# Mutating a minibinder against an McjB C-terminal domain protein

The target is a microcin J25-processing protein McjB C-terminal domain-containing protein from Actinomycetes, possibly a single domain of it. Its site combines helices, strands and loops, with exposed hydrophobic side chains among arginines.

Target sequence: MSQVLPEIPTRTGLGGEIVMALALVSARILSRQSPRRLRRVLGRVAAGTRPASYAQAALARDQILTFSPRCRAGNTCLPRSIAVLLVCRARGIWPTLCVGVIATPPFRAHAWIEVDEQVVGEPVDSAFYRKFFSVPCGGSDGQVRYF

The starting binder has 64 residues: SEEEAKLRAKLKKMTDDYNAEQYAAIDEGKRTGDAEGSEKEQLRINEKYRPTIQEYLEVELPNQ

Here is the predicted structure of the unmutated complex.
Amino acid sequence: MSQVLPEIPTRTGLGGEIVMALALVSARILSRQSPRRLRRVLGRVAAGTRPASYAQAALARDQILTFSPRCRAGNTCLPRSIAVLLVCRARGIWPTLCVGVIATPPFRAHAWIEVDEQVVGEPVDSAFYRKFFSVPCGGSDGQVRYF
Amino acid sequence: SEEEAKLRAKLKKMTDDYNAEQYAAIDEGKRTGDAEGSEKEQLRINEKYRPTIQEYLEVELPNQ
Repeated sequence: MSQVLPEIPTRTGLGGEIVMALALVSARILSRQSPRRLRRVLGRVAAGTRPASYAQAALARDQILTFSPRCRAGNTCLPRSIAVLLVCRARGIWPTLCVGVIATPPFRAHAWIEVDEQVVGEPVDSAFYRKFFSVPCGGSDGQVRYF
Repeated sequence: SEEEAKLRAKLKKMTDDYNAEQYAAIDEGKRTGDAEGSEKEQLRINEKYRPTIQEYLEVELPNQ
């Protein structure tokens, strides 16, 4: 019996939607930057975070994809990944941003997120990609990992 | 522009060379049944072409 107070329909949804909208705008701006500038900015944004769990990262990704159908397109992997990171940052957590190429030809650039070396929200394992750099939790330009 | 066209041609040649080597390594692994050896060769090729791939990503990642 939940008779104390009715659930306010916009309570969590509205605040969460504002965060997602800001994350998407910011992600679009950042995704147009050079990879060197992107690494520097995201390394700083990741400072002070705790590692995300897979469930937390997957939830954020699902929320972004639900909120923005545009992020479902194949050519949006970078802004999608950044938006998920920024939503996670607002929650005090950070999955790992990964950038690289598809491990088998034809050669193509890709961006994705991982938790504990597991790709989040894609039906592949991390060996499907060849990682070239990553921005883990708590990183800076000096903590960006290169492979 | 002429500079842009030269950059695109350079990147295309570099990525074509990388793709050719990776395809050859994969095909050799299939032919011999040596999956571990194929994986090692693919990683070696990745290291060989690291500056090429980094330059490619500087140009192409913002388009992703």

The binder's first helix lies against the target loop carrying P105 and F107, while its second runs past target F132 toward P35 and L78. Every structure and binding outcome here is computed, with no measurement behind it. Each design is made from, and compared with, the best so far, called the incumbent.

## Y23W/Y56F/Q64N

Is Y23W/Y56F/Q64N tolerated without loss of affinity? No, predicted affinity falls. In the incumbent, Y23 rests on target P105, Y56 on target F107 and A109, and the terminal Q64 makes backbone hydrogen bonds with target T76, C77 and L78. The mutations look conservative, yet the design has no reliable pose, so we cannot tell which does the harm.

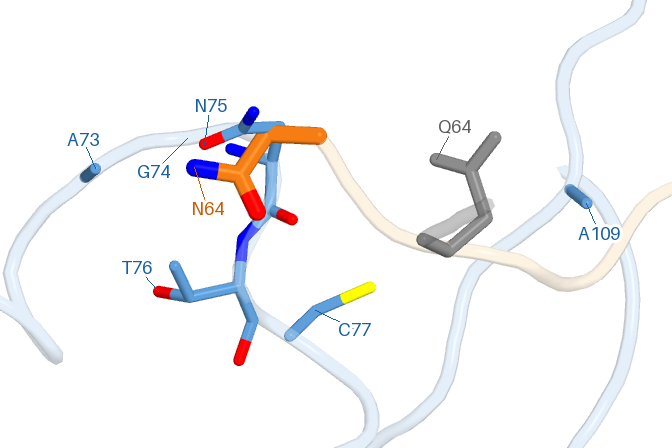
Q64N laid onto the incumbent's pose, with the old side chain gray, the new one orange, and target residues including T76, C77 and A109 blue. The close-ups each come from a single predicted structure, whose polar contacts are dashed; the text counts only contacts that most of the models share.

## T15I/Q42M

Is binding preserved, improved or reduced following T15I/Q42M? It is sharply reduced in the prediction. T15, on the first helix, touches target F107, and Q42, on the second, hydrogen-bonds to target R130. Methionine gives up that polar amide, which may matter in this setting, but the new pose is too uncertain to say.

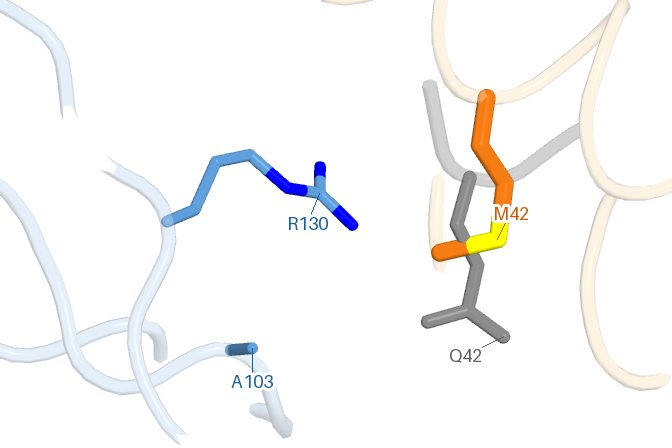
Q42M near target A103 and R130.

## I26Q/Y56I/P62S

What is the call on I26Q/Y56I/P62S: keep, cut or indifferent? Cut; modelled binding worsens. I26 sits against target P105, Y56 against target F107 and A109, and P62 against target R32. No dependable pose emerges, though all three mutations shrink a packing surface or make it more polar, a plausible cost.

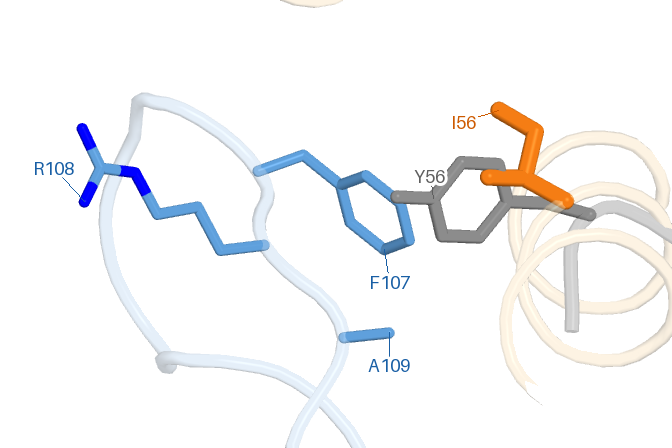
Y56I beside target F107, R108 and A109.

## L61D/P62S/Q64S

Which direction does binding move with L61D/P62S/Q64S? Steeply downward, by prediction. L61 occupies a hydrophobic patch formed by target P35, L78 and V99, with P62 and Q64 anchored nearby. Burying aspartate there would be expensive, making it a natural suspect, but the pose is unresolved and the whole tail has changed.

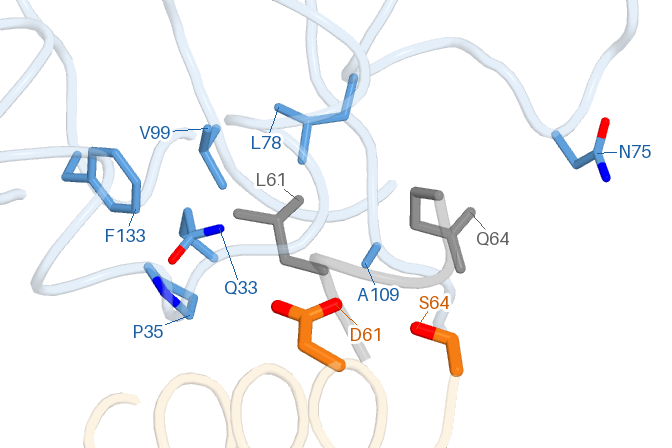
L61D and Q64S laid onto the incumbent's pose, near target P35, L78, V99 and A109.

## Y23L/P62E/Q64H

If we can afford only designs that improve binding, does Y23L/P62E/Q64H qualify? It does not; expected binding drops greatly. The mutations remove the ring lying on target P105, the proline against target R32 and the glutamine beside target C77 and A109. Glutamate might seem a good partner for R32, but no trustworthy pose supports that pairing.

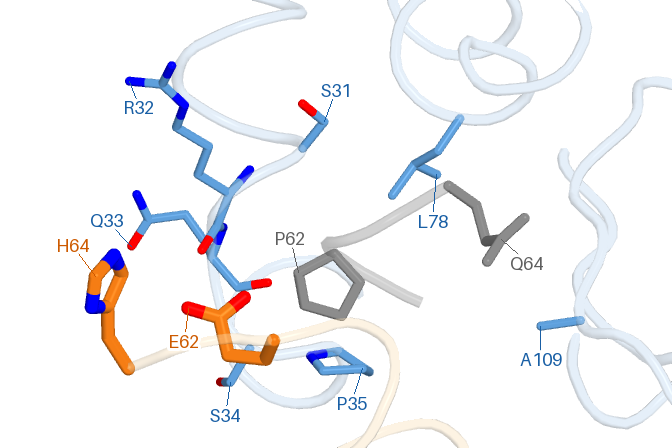
P62E and Q64H laid onto the incumbent's pose, near target R32, P35, L78 and A109.

## E58Q/Q64E

Can the binder take E58Q/Q64E without losing affinity? No, computed affinity declines. E58 lies on target P35, close to target R36 and R39, and the pair effectively moves its negative charge to the binder's terminus. The acid may be more useful near those arginines, although the design's placement is uncertain.

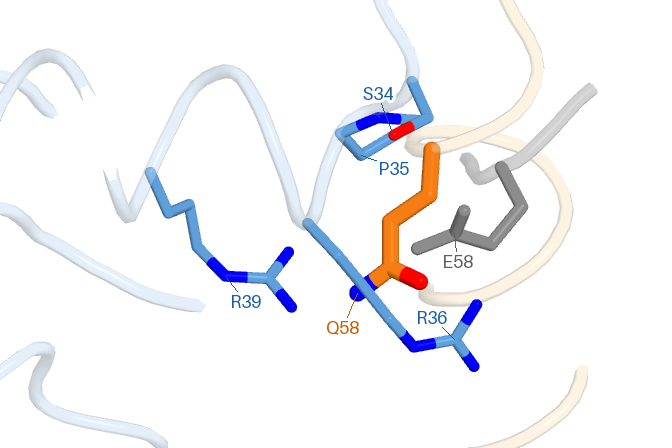
E58Q near target P35, R36 and R39.

## T15I/N46F/T52I

Does T15I/N46F/T52I preserve, improve or reduce binding? It greatly improves predicted binding, and this design becomes the incumbent. I15 keeps the contact with target F107. Where N46 met only target F132, F46 also reaches target R130, and an aromatic ring suits both a neighboring ring and an arginine's flat face. Position 52 makes no lasting contact before or after.

The pose also shifts. R50 gains target F132, L57 trades target V99 for G100, and L61 reaches target L38, while Y56 leaves target A109 and Q42 loses its hydrogen bond to target R130. F46 is an attractive explanation, but no design isolates it.

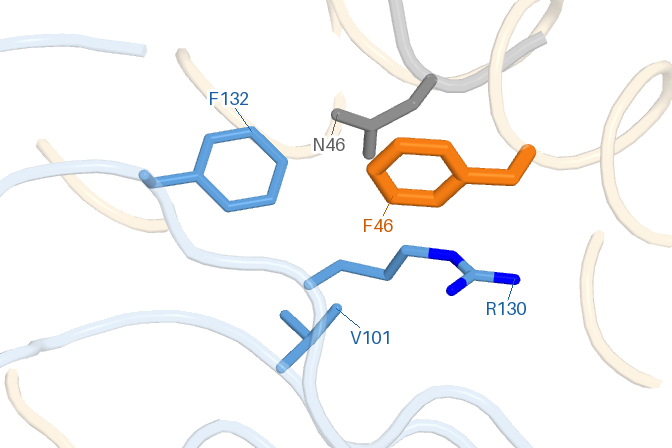
N46F among target V101, R130 and F132.

## Q42M/V59F

Keep, cut or indifferent on Q42M/V59F? Keep; modelled binding improves, and both mutations join the incumbent. Q42 no longer has a steady partner, whereas M42 settles against target T104. V59 only grazes target P35, and F59 holds no contact. Elsewhere, L57 picks up target A109, E58 target P35 and L61 target V99, while L61 leaves target L38 and P62 leaves target V99 and A109.

Both T15I and Q42M are now carried forward despite faring badly as a pair earlier. Perhaps methionine becomes affordable once the glutamine's hydrogen bond is already gone.

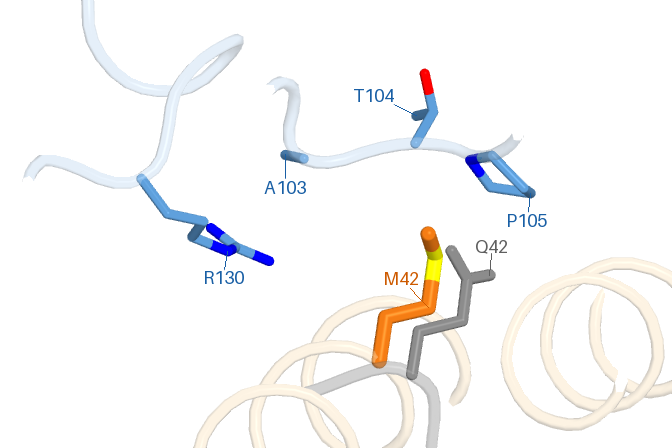
Q42M beside target T104, P105 and R130.

## R50Q/E58Q

Which way does R50Q/E58Q move binding? Far downward, in the prediction. R50 lies on target F132 and hydrogen-bonds to the backbone of target F147, while E58 forms a salt bridge with target R39. No credible pose remains, perhaps because glutamine offers neither arginine's reach nor glutamate's charge.

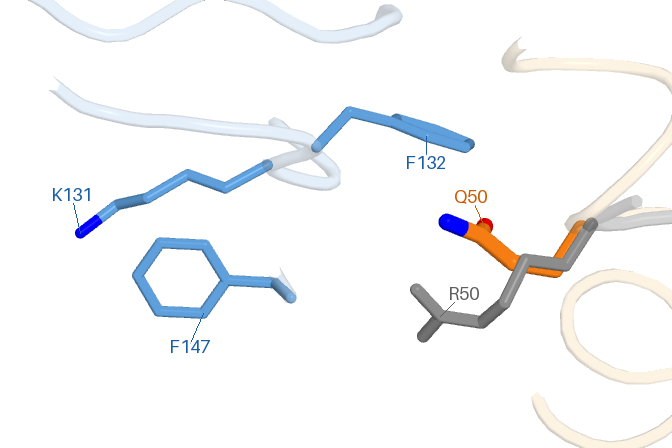
R50Q laid onto the incumbent's pose, near target K131, F132 and F147.

## F46Y/R50E/L61I

On a budget for improvements only, does F46Y/R50E/L61I qualify? No, expected binding falls a long way. The mutations add a hydroxyl to the ring against target R130 and F132, reverse the charge beside target F147, and reshape the side chain on target P35, L78 and V99. Glutamate cannot donate arginine's hydrogen bond, but with the pose undetermined, the blame stays shared.

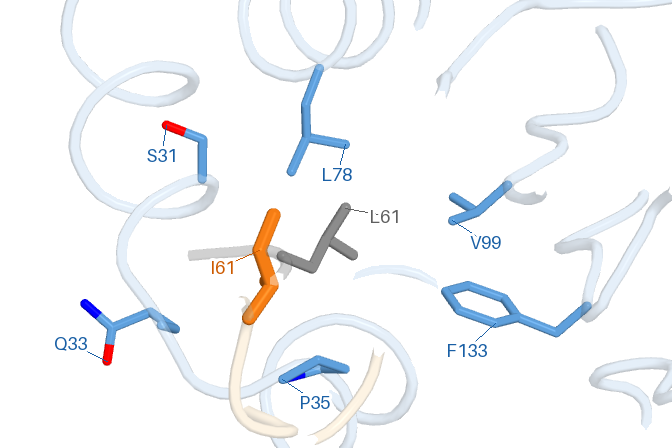
L61I laid onto the incumbent's pose, near target P35, L78 and V99.

## Y18L/L57I/E58Q

Is affinity retained with Y18L/L57I/E58Q? No, the predicted loss is large. L18 still touches target F107, and I57 keeps target V101 and F132 but exchanges A109 for G100. Q58 stays on target P35 without the salt bridge to R39. Packing around target F107 rearranges, with Q22 and F46 arriving as I15 and I53 leave, and M42 loses target T104. Every design containing E58Q has fallen behind, suggesting that the charge matters.

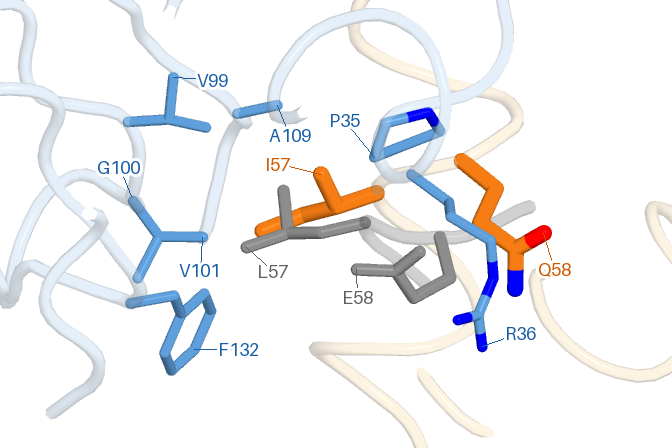
L57I and E58Q near target P35, G100, V101, A109 and F132.

## N19W/R50V/P62E

Is binding preserved, improved or reduced by N19W/R50V/P62E? Computed binding is greatly reduced. N19 touches target P106 and hydrogen-bonds to the backbone of target F107, R50 bonds to the backbone of target F147, and P62 fits against target R32, Q33 and P35. Bulky tryptophan and nonpolar valine probably forfeit those bonds, though there is no firm pose to inspect.

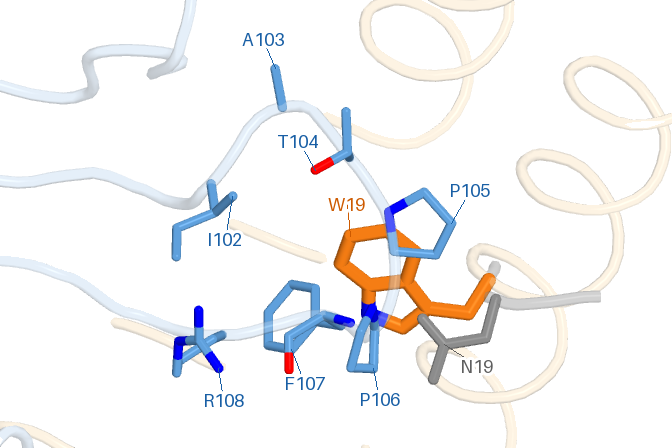
N19W laid onto the incumbent's pose, near target P105, P106 and F107.

## M42L/F46Y/P62V

What is the call on M42L/F46Y/P62V? Cut; predicted binding is much worse. L42 loses target T104 and only brushes target R130. Y46 keeps the same partners as phenylalanine, while V62 holds target P35 but swaps R32 and Q33 for S34. Leucine may lack methionine's reach, yet these modest changes do not fully explain so large a drop.

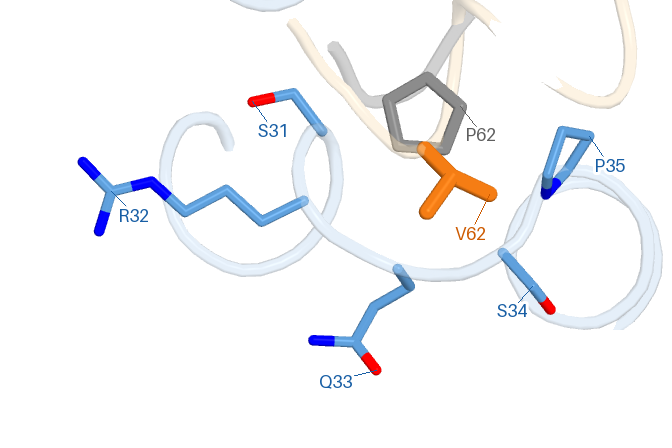
P62V beside target R32, Q33, S34 and P35.

## Y18L/M42R

Where does binding go with Y18L/M42R? Downward, as modelled. R42 leaves target T104 and finds no stable partner, possibly repelled by target R130. L18 stays on target F107, but I15, I53 and Y56 lose it, even as Q22 gains it, N19 reaches target P105 and F46 reaches target V101. Both Y18L designs disturb this cluster, so the tyrosine may help organize it.

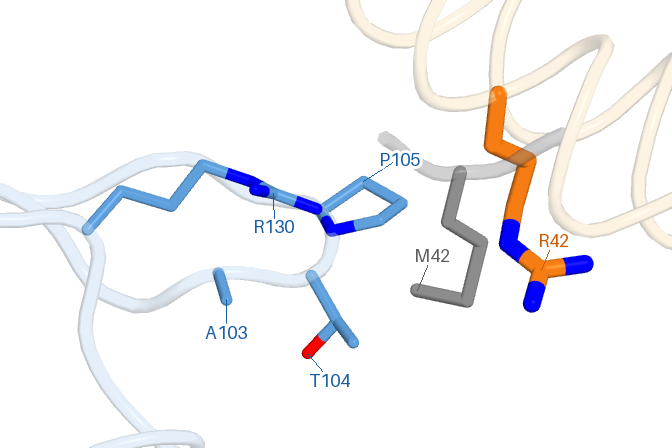
M42R near target T104, P105 and R130.

## N19S/L61A

Does N19S/L61A earn a place if we pay only for gains? It does not; predicted binding falls steeply. Serine may be too short to reach the backbone of target F107, and alanine would leave space against target P35, L78 and V99. The design cannot be placed with confidence, so both explanations remain inferences.

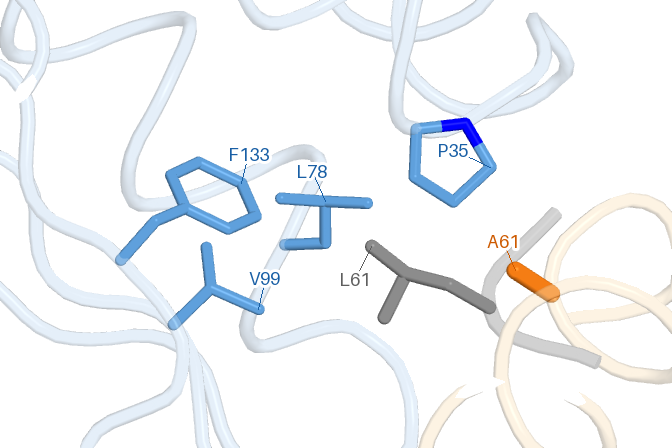
L61A facing target P35, L78, V99 and F133.

## Q54V/P62F

Is Q54V/P62F tolerated without loss of affinity? No, expected affinity decreases. V54 keeps glutamine's contact with target F132. F62 retains target P35 but leaves R32 and Q33 for L38, L78 and F133. F46 gains target V101, while L61 loses target P35 and R50 loses target F132. The new ring may crowd L61, so added hydrophobic contact need not be a gain.

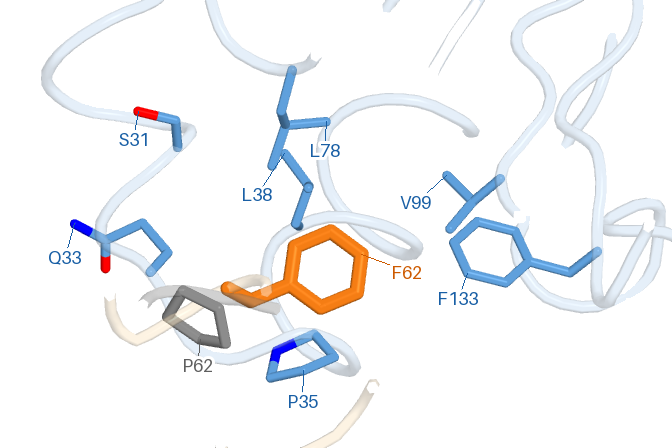
P62F among target P35, L38, L78 and F133.

## Y23F/F46M/Y56E

Does Y23F/F46M/Y56E preserve, improve or reduce binding? It strongly reduces predicted binding. Y23 loses its hydroxyl beside target P105, the ring against target R130 and F132 becomes a flexible chain, and an acid replaces the tyrosine on target F107. Losing aromatic packing is a plausible cause, but the pose is too doubtful to confirm it.

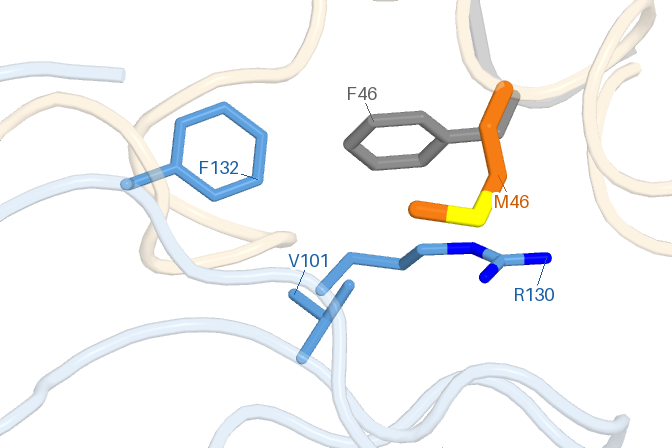
F46M laid onto the incumbent's pose, near target V101, R130 and F132.

## What the target wants

The best design carries T15I/Q42M/N46F/T52I/V59F. It has a confidently modelled interface and is predicted to bind far better than the start.

Its sequence: SEEEAKLRAKLKKMIDDYNAEQYAAIDEGKRTGDAEGSEKEMLRIFEKYRPIIQEYLEFELPNQ

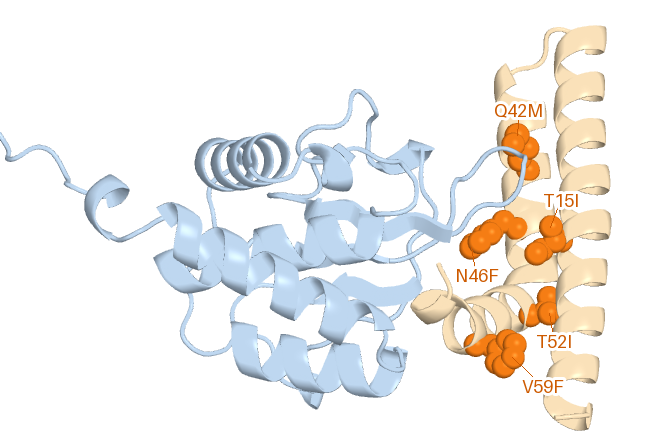
The final complex, with the target pale blue, the binder pale orange and the side chains that differ from the start as orange spheres.

Since the mutations always come in groups, preferences at single positions are inferences. The predictions favor enclosing target F107 with hydrophobic and aromatic side chains: binder M14, I15, Y18, I53 and Y56. Beside them, binder Q22, Y23 and I26 cover target P105. Along the second helix, they favor methionine at 42 against target T104, phenylalanine at 46 against target R130 and F132, leucines at 57 and 61 on the target's hydrophobic surface, and proline at 62. Binder I52 and F59 come along with the gains but make no steady contact.

The favored polar residues have specific partners: binder N19 and R50 bond to the backbone of target F107 and F147, and binder E58 pairs with target R39. The predictions argue against removing those groups, putting acids at 56 or 61, shrinking Y18 or L61, or replacing P62. Even swaps as mild as F46Y or L57I appear only in designs predicted to bind far more weakly.